# Designing a minibinder against beta-lactamase

This site on beta-lactamase, an enzyme that breaks down penicillin-type antibiotics, posed a problem of mixed chemistry. Nonpolar and aromatic side chains on its helices lay beside loops carrying arginines and exposed backbone. A binder had to cover the greasy parts without stranding polar groups that would otherwise bond to water.

Target sequence: MKRVFAALLMLCTTLVDADDWQDSPAVAALFRAQNISGTFVVYDVSANQMIGFDHHRANLRYPPAATFNLPHTLIGLSTGSVSDLDDSRSLDISLREALISHDPDAYQTLARLIGPIQMQWHLSALIYGNREFGSVLDTFWHDGPLQISAIEQVRFLSLLSRDALPFSREILSDVRELVLQEQGDDWRLYAISGIDEASGTGVGWWVGWLTRGEQLYTFALNLDVNNESDITQQVQLGRKSLTAMGLLELK

Starting binder sequence: MRKAKLSREEIIEIAKKYGIEKLVEVLKSIPLDIAEGIVKYYEFLSKKKSKEELKELADRHYDYLKNQ

Here is the predicted structure of the unmutated complex.
């Protein structure tokens, strides 16, 4: 009993303790004021520091839903399953259009074209969340088995935004520009949303990054959703949280 | 259950073959199935990319893997 218990504790602590976290009371206040169960994390890439609300929840894994469309598009281009972002022959829609519109049928077809072997090698290369896709190849990012935490999202996005993922720089540049949401003279905001309404209860996501001059911040929000939830709630709370941290200007 | 079909030694030899030696430190320490998936990914890329291009990708990839 003692030996097994000690081994499990060491394994758990080794796998979990990998970040430098600081609580944000301002973000906590925003979640509490709206009675929202969720987390928001910003990774300050230059400082190698995470700041946010609900460190415990930020480490819990959930299905990524449509936020997986971002790495999925990279994988599709890398495998040659689609020859370029504007090729519509394989999916009856281009990947450019599919990513912008969150077209679920396009991504189900893309997963079938990639196939399980290439999908596994790419998920391993990215170490994307738990890397599990089970036996159902065309829905694994919505209902499980694929799961990822908010902390894992911000680390993945820090590499996407810095050309640090093992894809060509051209593929990375092209795909990043598809999720540009807003920009000013010296800043750009990139983001993608995901929500799973089909299971009755689930998790909504808003994840992305912000550049300001040479500064880079990646962020991830997740929250509990129900039948009355929509993507507007995730986006608005995430933008208010960035504003409260001084990373976005009030509008 | 083990999914890996390659030994740790075979994985490291594949990394050397394709010029991604920067990754060897990480490949020695991560779970065997993940390490196999990574070298298989680079083996796949080698069909279209030069050894120098693979090294450039691996140098960028190392920073991610080291910080996991």
């Amino acid at each position: 009993m003692k030996r097994v218990f000690a081994a499990l504790l060491m394994l758990c602590t080794t796998l979990v303790d990998a970040d430098d976290w600081q609580d944000s009371p301002a973000v906590a206040a925003l979640f509490r004021a709206q009675n929202i169960s969720g987390t928001f994390v910003v990774y300050d890439v230059s400082a190698n520091q995470m700041i946010g609300f609900d460190h415990h929840r930020a480490n819990l894994r959930y299905p990524p839903a449509a936020t997986f469309n971002l790495p999925h598009t990279l994988i599709g281009l890398s495998t040659g399953s689609v020859s370029d972002l504007d090729d519509s022959r394989s999916l009856d829609i281009s990947l450019r259009e599919a990513l912008i519109s969150h077209d679920p049928d396009a991504y189900q077809t893309l997963a079938r074209l990639i196939g399980p072997i290439q999908m596994q090698w790419h998920l391993s290369a990215l170490i994307y969340g738990n890397r599990e896709f089970g036996s159902v190849l065309d829905t694994f990012w919505h209902d499980g088995p694929l799961q990822i935490s908010a902390i894992e999202q911000v680390r993945f996005l820090s590499l996407l935004s810095r050309d640090a993922l093992p894809f060509s720089r051209e593929i990375l540049s092209d795909v990043r520009e598809l999720v540009l949401q807003e920009q000013g003279d010296d800043w750009r905001l990139y983001a993608i949303s995901g929500i799973d309404e089909a299971s009755g209860t689930g998790v909504g996501w808003w994840v992305g990054w912000l550049t300001r001059g040479e500064q880079l911040y990646t962020f991830a929000l997740n929250l509990d959703v129900n039948n009355e939830s929509d993507i507007t709630q995730q986006v608005q709370l995430g933008r208010k949280s960035l504003t409260a941290m001084g990373l976005l200007e009030l509008k | 259950m083990r999914k890996a079909k390659l030994s740790r030694e075979e994985i490291i030899e594949i990394a050397k073959k394709y010029g991604i030696e920067k990754l060897v430190e990480v490949l020695k320490s991560i779970p065997l199935d993940i390490a196999e998936g990574i070298v298989k990914y680079y083996e796949f890329l080698s069909k279209k990319k030069s050894k120098e291009e693979l090294k450039e990708l691996a140098d960028r990839h190392y920073d991610y893997l080291k910080n996991q």

All structures and binding outcomes here came from a structure prediction model, not from experiment. The 68-residue binder met the target mainly through its helices 3 and 4. Each round was compared with the parent, the best design up to that point.

## Helix 4 and the target's backbone

Round 1 made R60N/H61L. The binder's Arg60 had hydrogen-bonded to the backbone of target Asp163, Leu165 and Phe167, while its His61 had bonded to the backbone of target Ala125 and rested against Ala125 and Pro166. The pair was predicted to impair binding severely. No reliable pose emerged. Asparagine may have been too short and leucine could not hydrogen-bond, but their effects were inseparable.

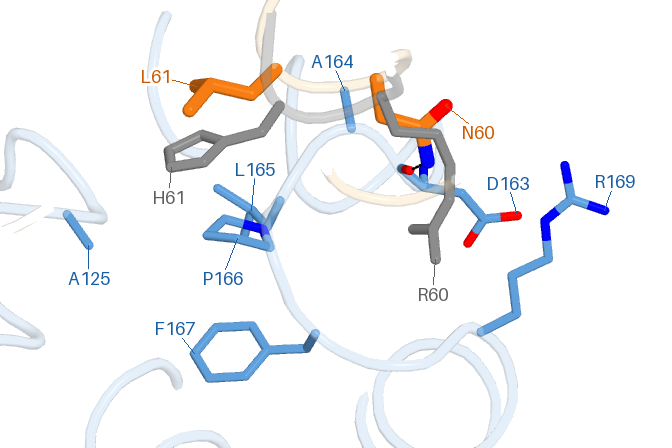
R60N/H61L near target Ala125 and the Asp163 to Arg169 stretch, with old side chains gray, new ones orange and target residues blue. Throughout, dashed lines are the polar contacts of just the one model drawn; some don't hold up in repeat predictions, and the text doesn't count them.

Round 2 tried H61F alone, replacing the histidine at target Ala125 and Pro166. Predicted binding again suffered greatly. Phe61 only grazed target Leu159 and Ala164, and the binder shifted, losing backbone bonds from its Arg60 and Tyr64 and gaining contacts near the target's N terminus. The larger, rigid ring probably did not fit where histidine had sat.

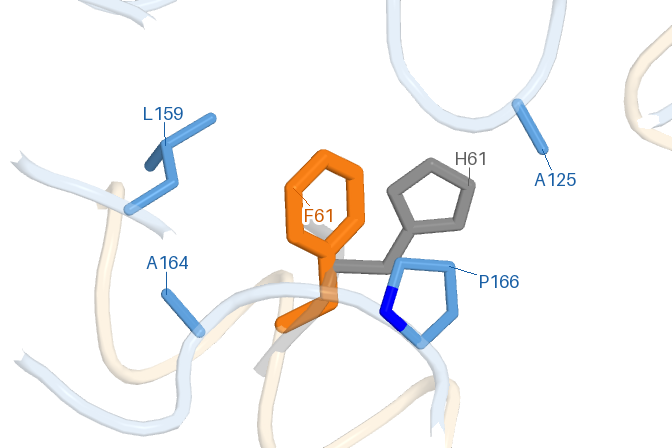
H61F with target Ala125, Leu159, Ala164 and Pro166.

## Helix 3 along the target's Trp121

Round 3 combined G37L/F44Y. On the binder, Gly37 had scarcely reached target Trp121 and Ser124, and Phe44 had packed against target Thr79, Gln118 and Trp121. The model predicted heavily impaired binding and could not place the binder with confidence. Either leucine's bulk or tyrosine's hydroxyl might have crowded the interface.

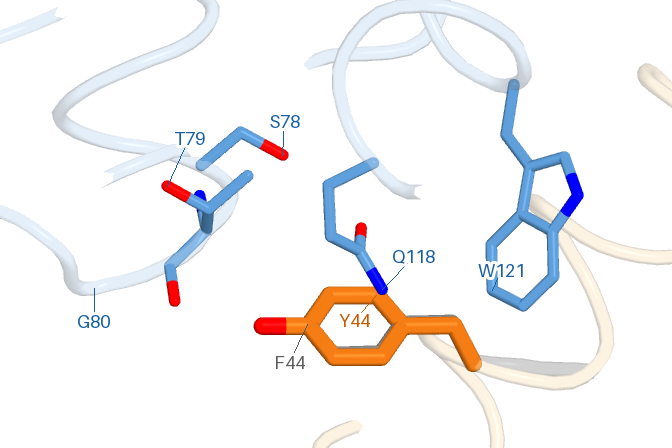
F44Y, laid onto the parent's pose, with target Thr79, Gln118 and Trp121.

Round 4 introduced G37D at the same glycine facing target Trp121 and Ser124. This edit was predicted to improve binding, and it was carried forward. Asp37 packed against both residues and hydrogen-bonded to Ser124, although the binder's Ile34 lost touch with target Ile127. A short polar side chain apparently filled the gap while giving the serine hydroxyl a partner.

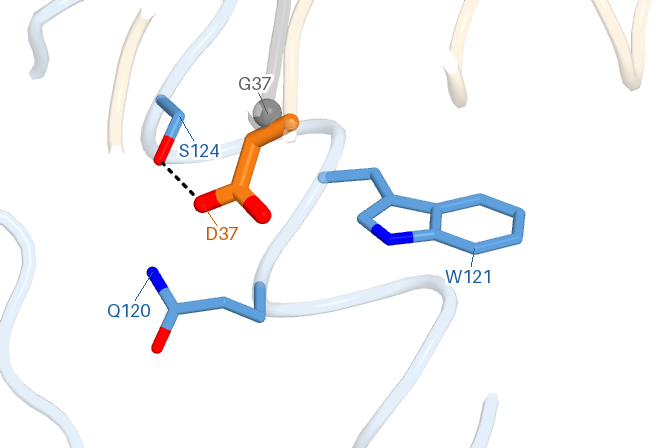
G37D with target Gln120, Trp121 and Ser124.

## The edges of the site and the Arg169 loop

Round 5 paired F44N/E56K. The binder's Phe44 had covered target Thr79, Gln118 and Trp121, and its Glu56 had formed a salt bridge with target Arg169. Together the edits were predicted to impair binding sharply. Asn44 retained only Trp121, and Lys56 found no lasting partner. Lost packing and a positive charge placed near an arginine were both plausible causes.

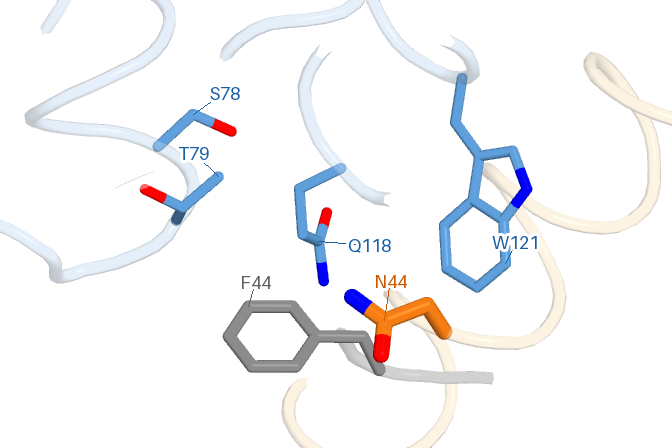
F44N with target Thr79, Gln118 and Trp121.

Round 6 tested R60H on the binder arginine that bonded to the backbone of target Asp163, Leu165 and Phe167. A large loss of binding was predicted. His60 merely brushed Asp163 and Ala164, and the bridge from binder Glu56 to target Arg169 also disappeared. Backbone carbonyls attract positively charged hydrogen-bond donors, and histidine, short and mostly neutral, was probably a poor substitute.

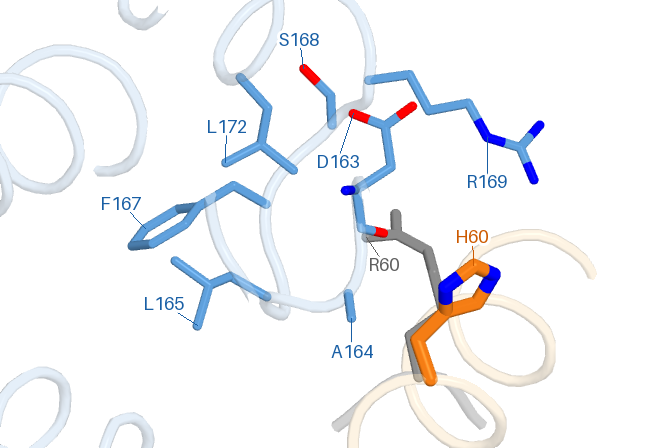
R60H with target Asp163, Ala164, Leu165, Phe167 and Arg169.

## Helix 3 toward the target's Arg131

Round 7 made I34Y/K40I. The binder's Ile34 had leaned on target Arg131, and its Lys40 on target Trp121. The combination was predicted to impair binding badly. Tyr34 packed against Arg131 and hydrogen-bonded to it, Ile40 still met Trp121, and binder Asp33 regained a salt bridge to Arg131. Meanwhile, binder Arg2 and Asp37 lost their packing on target Gln120 and Trp121, respectively. These mixed changes did not readily explain so large a drop.

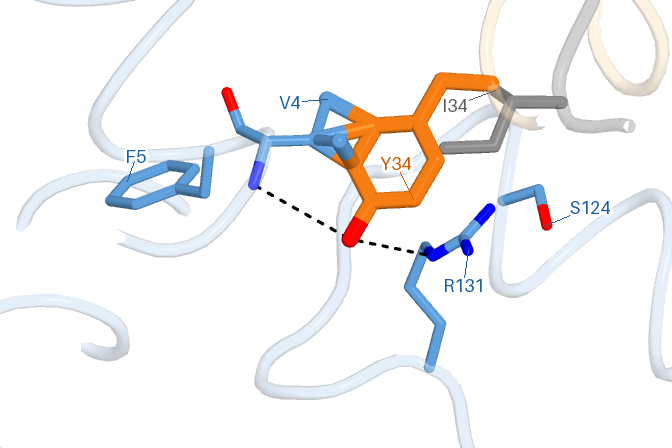
I34Y with target Ser124 and Arg131.

Round 8 returned to the isoleucine beside target Arg131 with I34F. Predicted binding improved, making this design the parent. Phe34 lay against target Ser124, Ile127 and Arg131, so its broad ring likely covered surface that isoleucine had left open. Ring size alone was thus unlikely to explain round 7, leaving the hydroxyl or K40I as suspects.

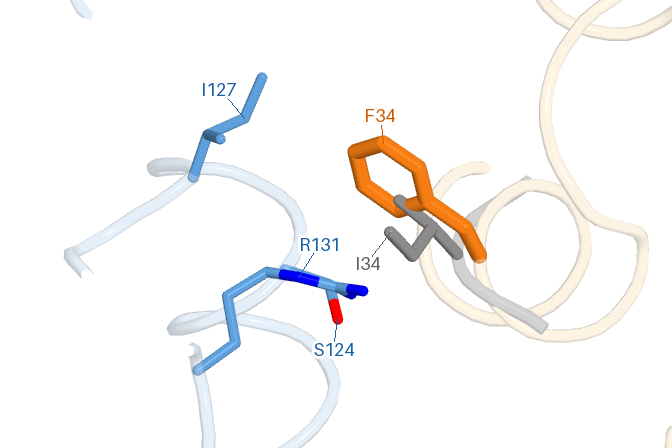
I34F with target Ser124, Ile127 and Arg131.

## Helix 4 from Arg169 to the target's leucines

Round 9 used E56D to shorten the binder glutamate paired with target Arg169. Predicted binding was essentially unchanged, and the parent stayed. Asp56 made the same salt bridge, suggesting that either acid could reach the flexible arginine.

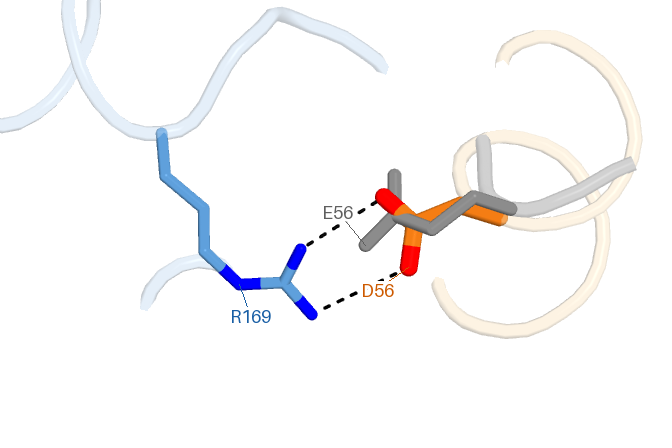
E56D with target Arg169.

Round 10 brought K49Y/Y64M. Lys49, in a binder loop, had hardly met target Ser168. Binder Tyr64 had packed against target Leu126, Ile127 and Leu159 and bonded to the Leu126 backbone. The pair was predicted to improve binding, and both edits were kept. Met64 gave up the hydrogen bond but added target Leu165 to its packing, Tyr49 only skimmed target Ser168 and Ile171, and binder Lys48 gained a bond to the backbone of target Ser78. Flexible methionine may have suited this nonpolar patch, though neither edit was tested alone.

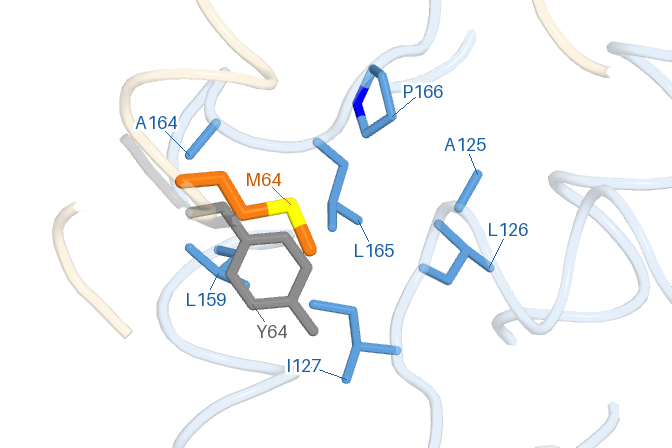
Y64M with target Leu126, Ile127, Leu159 and Leu165.

## The middle of the site, around the target's Pro166

Round 11 applied H61M to the binder histidine that touched target Ala125 and Pro166. The prediction showed no appreciable change in binding, so histidine remained. Met61 kept both packing contacts without the backbone bond, and a few contacts appeared elsewhere. Set beside round 2, this suggested that fit mattered more here than hydrogen bonding.

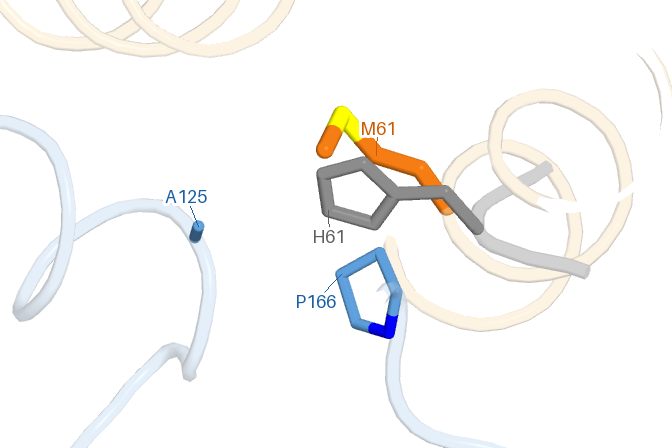
H61M with target Ala125 and Pro166.

Round 12 joined Y41W/K48Q. The binder's Tyr41 had packed against target Trp121, His122, Ala125 and Pro166 and bonded to the Pro166 backbone, while its Lys48 had bonded to the backbone of target Ser78. These edits were predicted to impair binding greatly. Trp41 kept the packing but moved its hydrogen bond to His122, and Gln48 came only loosely near target Ser78 and Thr79. Losing either backbone bond could have been costly.

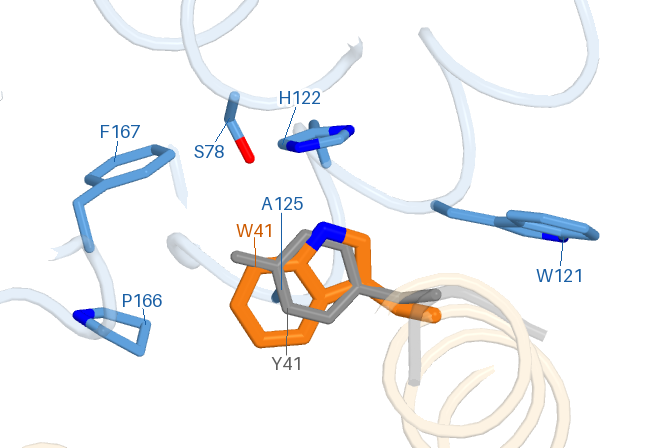
Y41W with target Trp121, His122, Ala125 and Pro166.

Round 13 put R60K at the binder arginine holding the backbone of target Asp163, Leu165 and Phe167. Binding was predicted to stay about level, and the edit was not adopted. Lys60 preserved the Leu165 and Phe167 bonds and formed a salt bridge with Asp163, while binder Glu56 lost its bridge to target Arg169. Unlike histidine, lysine seemed to supply the necessary reach and charge.

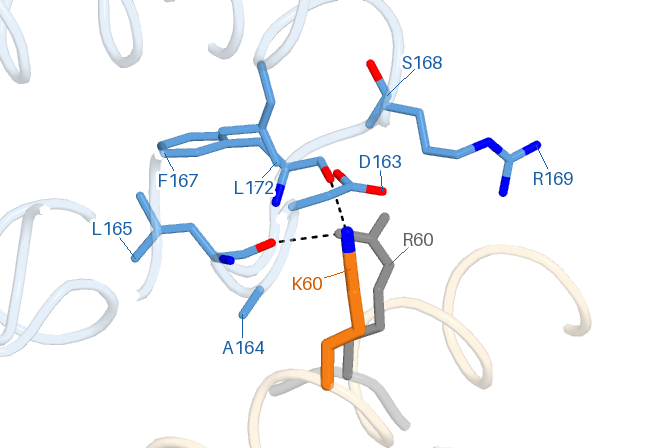
R60K with target Asp163, Leu165, Phe167 and Arg169.

## Packing across both helices

Round 14 made F34A/H61L. The binder's Phe34 had covered target Ser124, Ile127 and Arg131, and its His61 had sat on target Ala125 and Pro166. The predicted impairment of binding was large. Ala34 made almost no contact, Leu61 moved to target Leu159, and the shifted pose pulled binder Met64 off target Leu126, Ile127 and Leu165. Removing the ring, adding a branched side chain, or both may have unseated the binder.

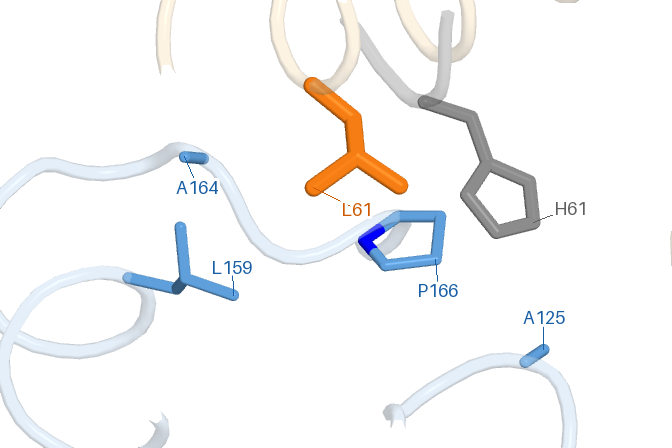
H61L with target Ala125, Leu159, Ala164 and Pro166.

Round 15 tried F44I/E56Y, replacing the binder's phenylalanine on target Thr79, Gln118 and Trp121 and its glutamate at target Arg169. This was predicted to impair binding, though not drastically. Ile44 lost Thr79, Tyr56 offered Arg169 a hydrogen bond in place of a salt bridge, and binder Arg60 lost its bond to target Leu165. Several modest losses may have added up.

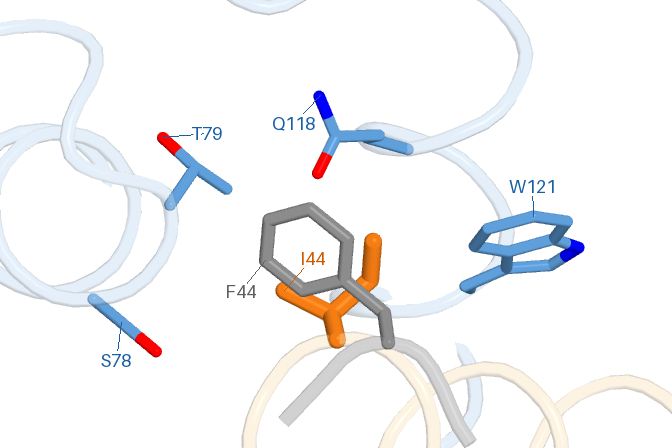
F44I with target Thr79, Gln118 and Trp121.

## What this target wants from a binder

The best design came from round 10 and carried I34F/G37D/K49Y/Y64M. Its interface was modelled with confidence, and it was predicted to bind far better than the starting design.

Final binder sequence: MRKAKLSREEIIEIAKKYGIEKLVEVLKSIPLDFAEDIVKYYEFLSKKYSKEELKELADRHYDMLKNQ

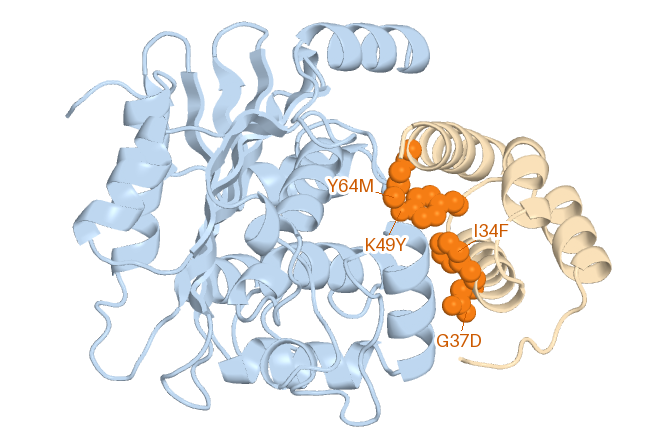
The final complex, with the target pale blue, the binder pale orange and side chains that differ from the start as orange spheres.

On binder helix 3, the predictions favored phenylalanine at 34, against target Ile127 and Arg131, and aspartate at 37, bonded to target Ser124. Binder Lys40, Tyr41 and Phe44 lined target Trp121, and binder Lys48 reached target Ser78. These four appeared worth keeping, although each was replaced only alongside another edit.

On helix 4, the predictions favored a long, positive side chain at 60, arginine or lysine, for the target's loop backbone. Position 61 accepted histidine or methionine against target Ala125 and Pro166. Either acid served at 56, though its salt bridge was not indispensable. Methionine at 64 suited the target's leucine-rich patch, with the caveat that it arrived with Tyr49.

The clearest choices to avoid were histidine at 60 and phenylalanine at 61, each predicted to be very damaging alone. Leucine at 61 and smaller residues at 34 or 44 were also suspect, on the weaker evidence of paired edits.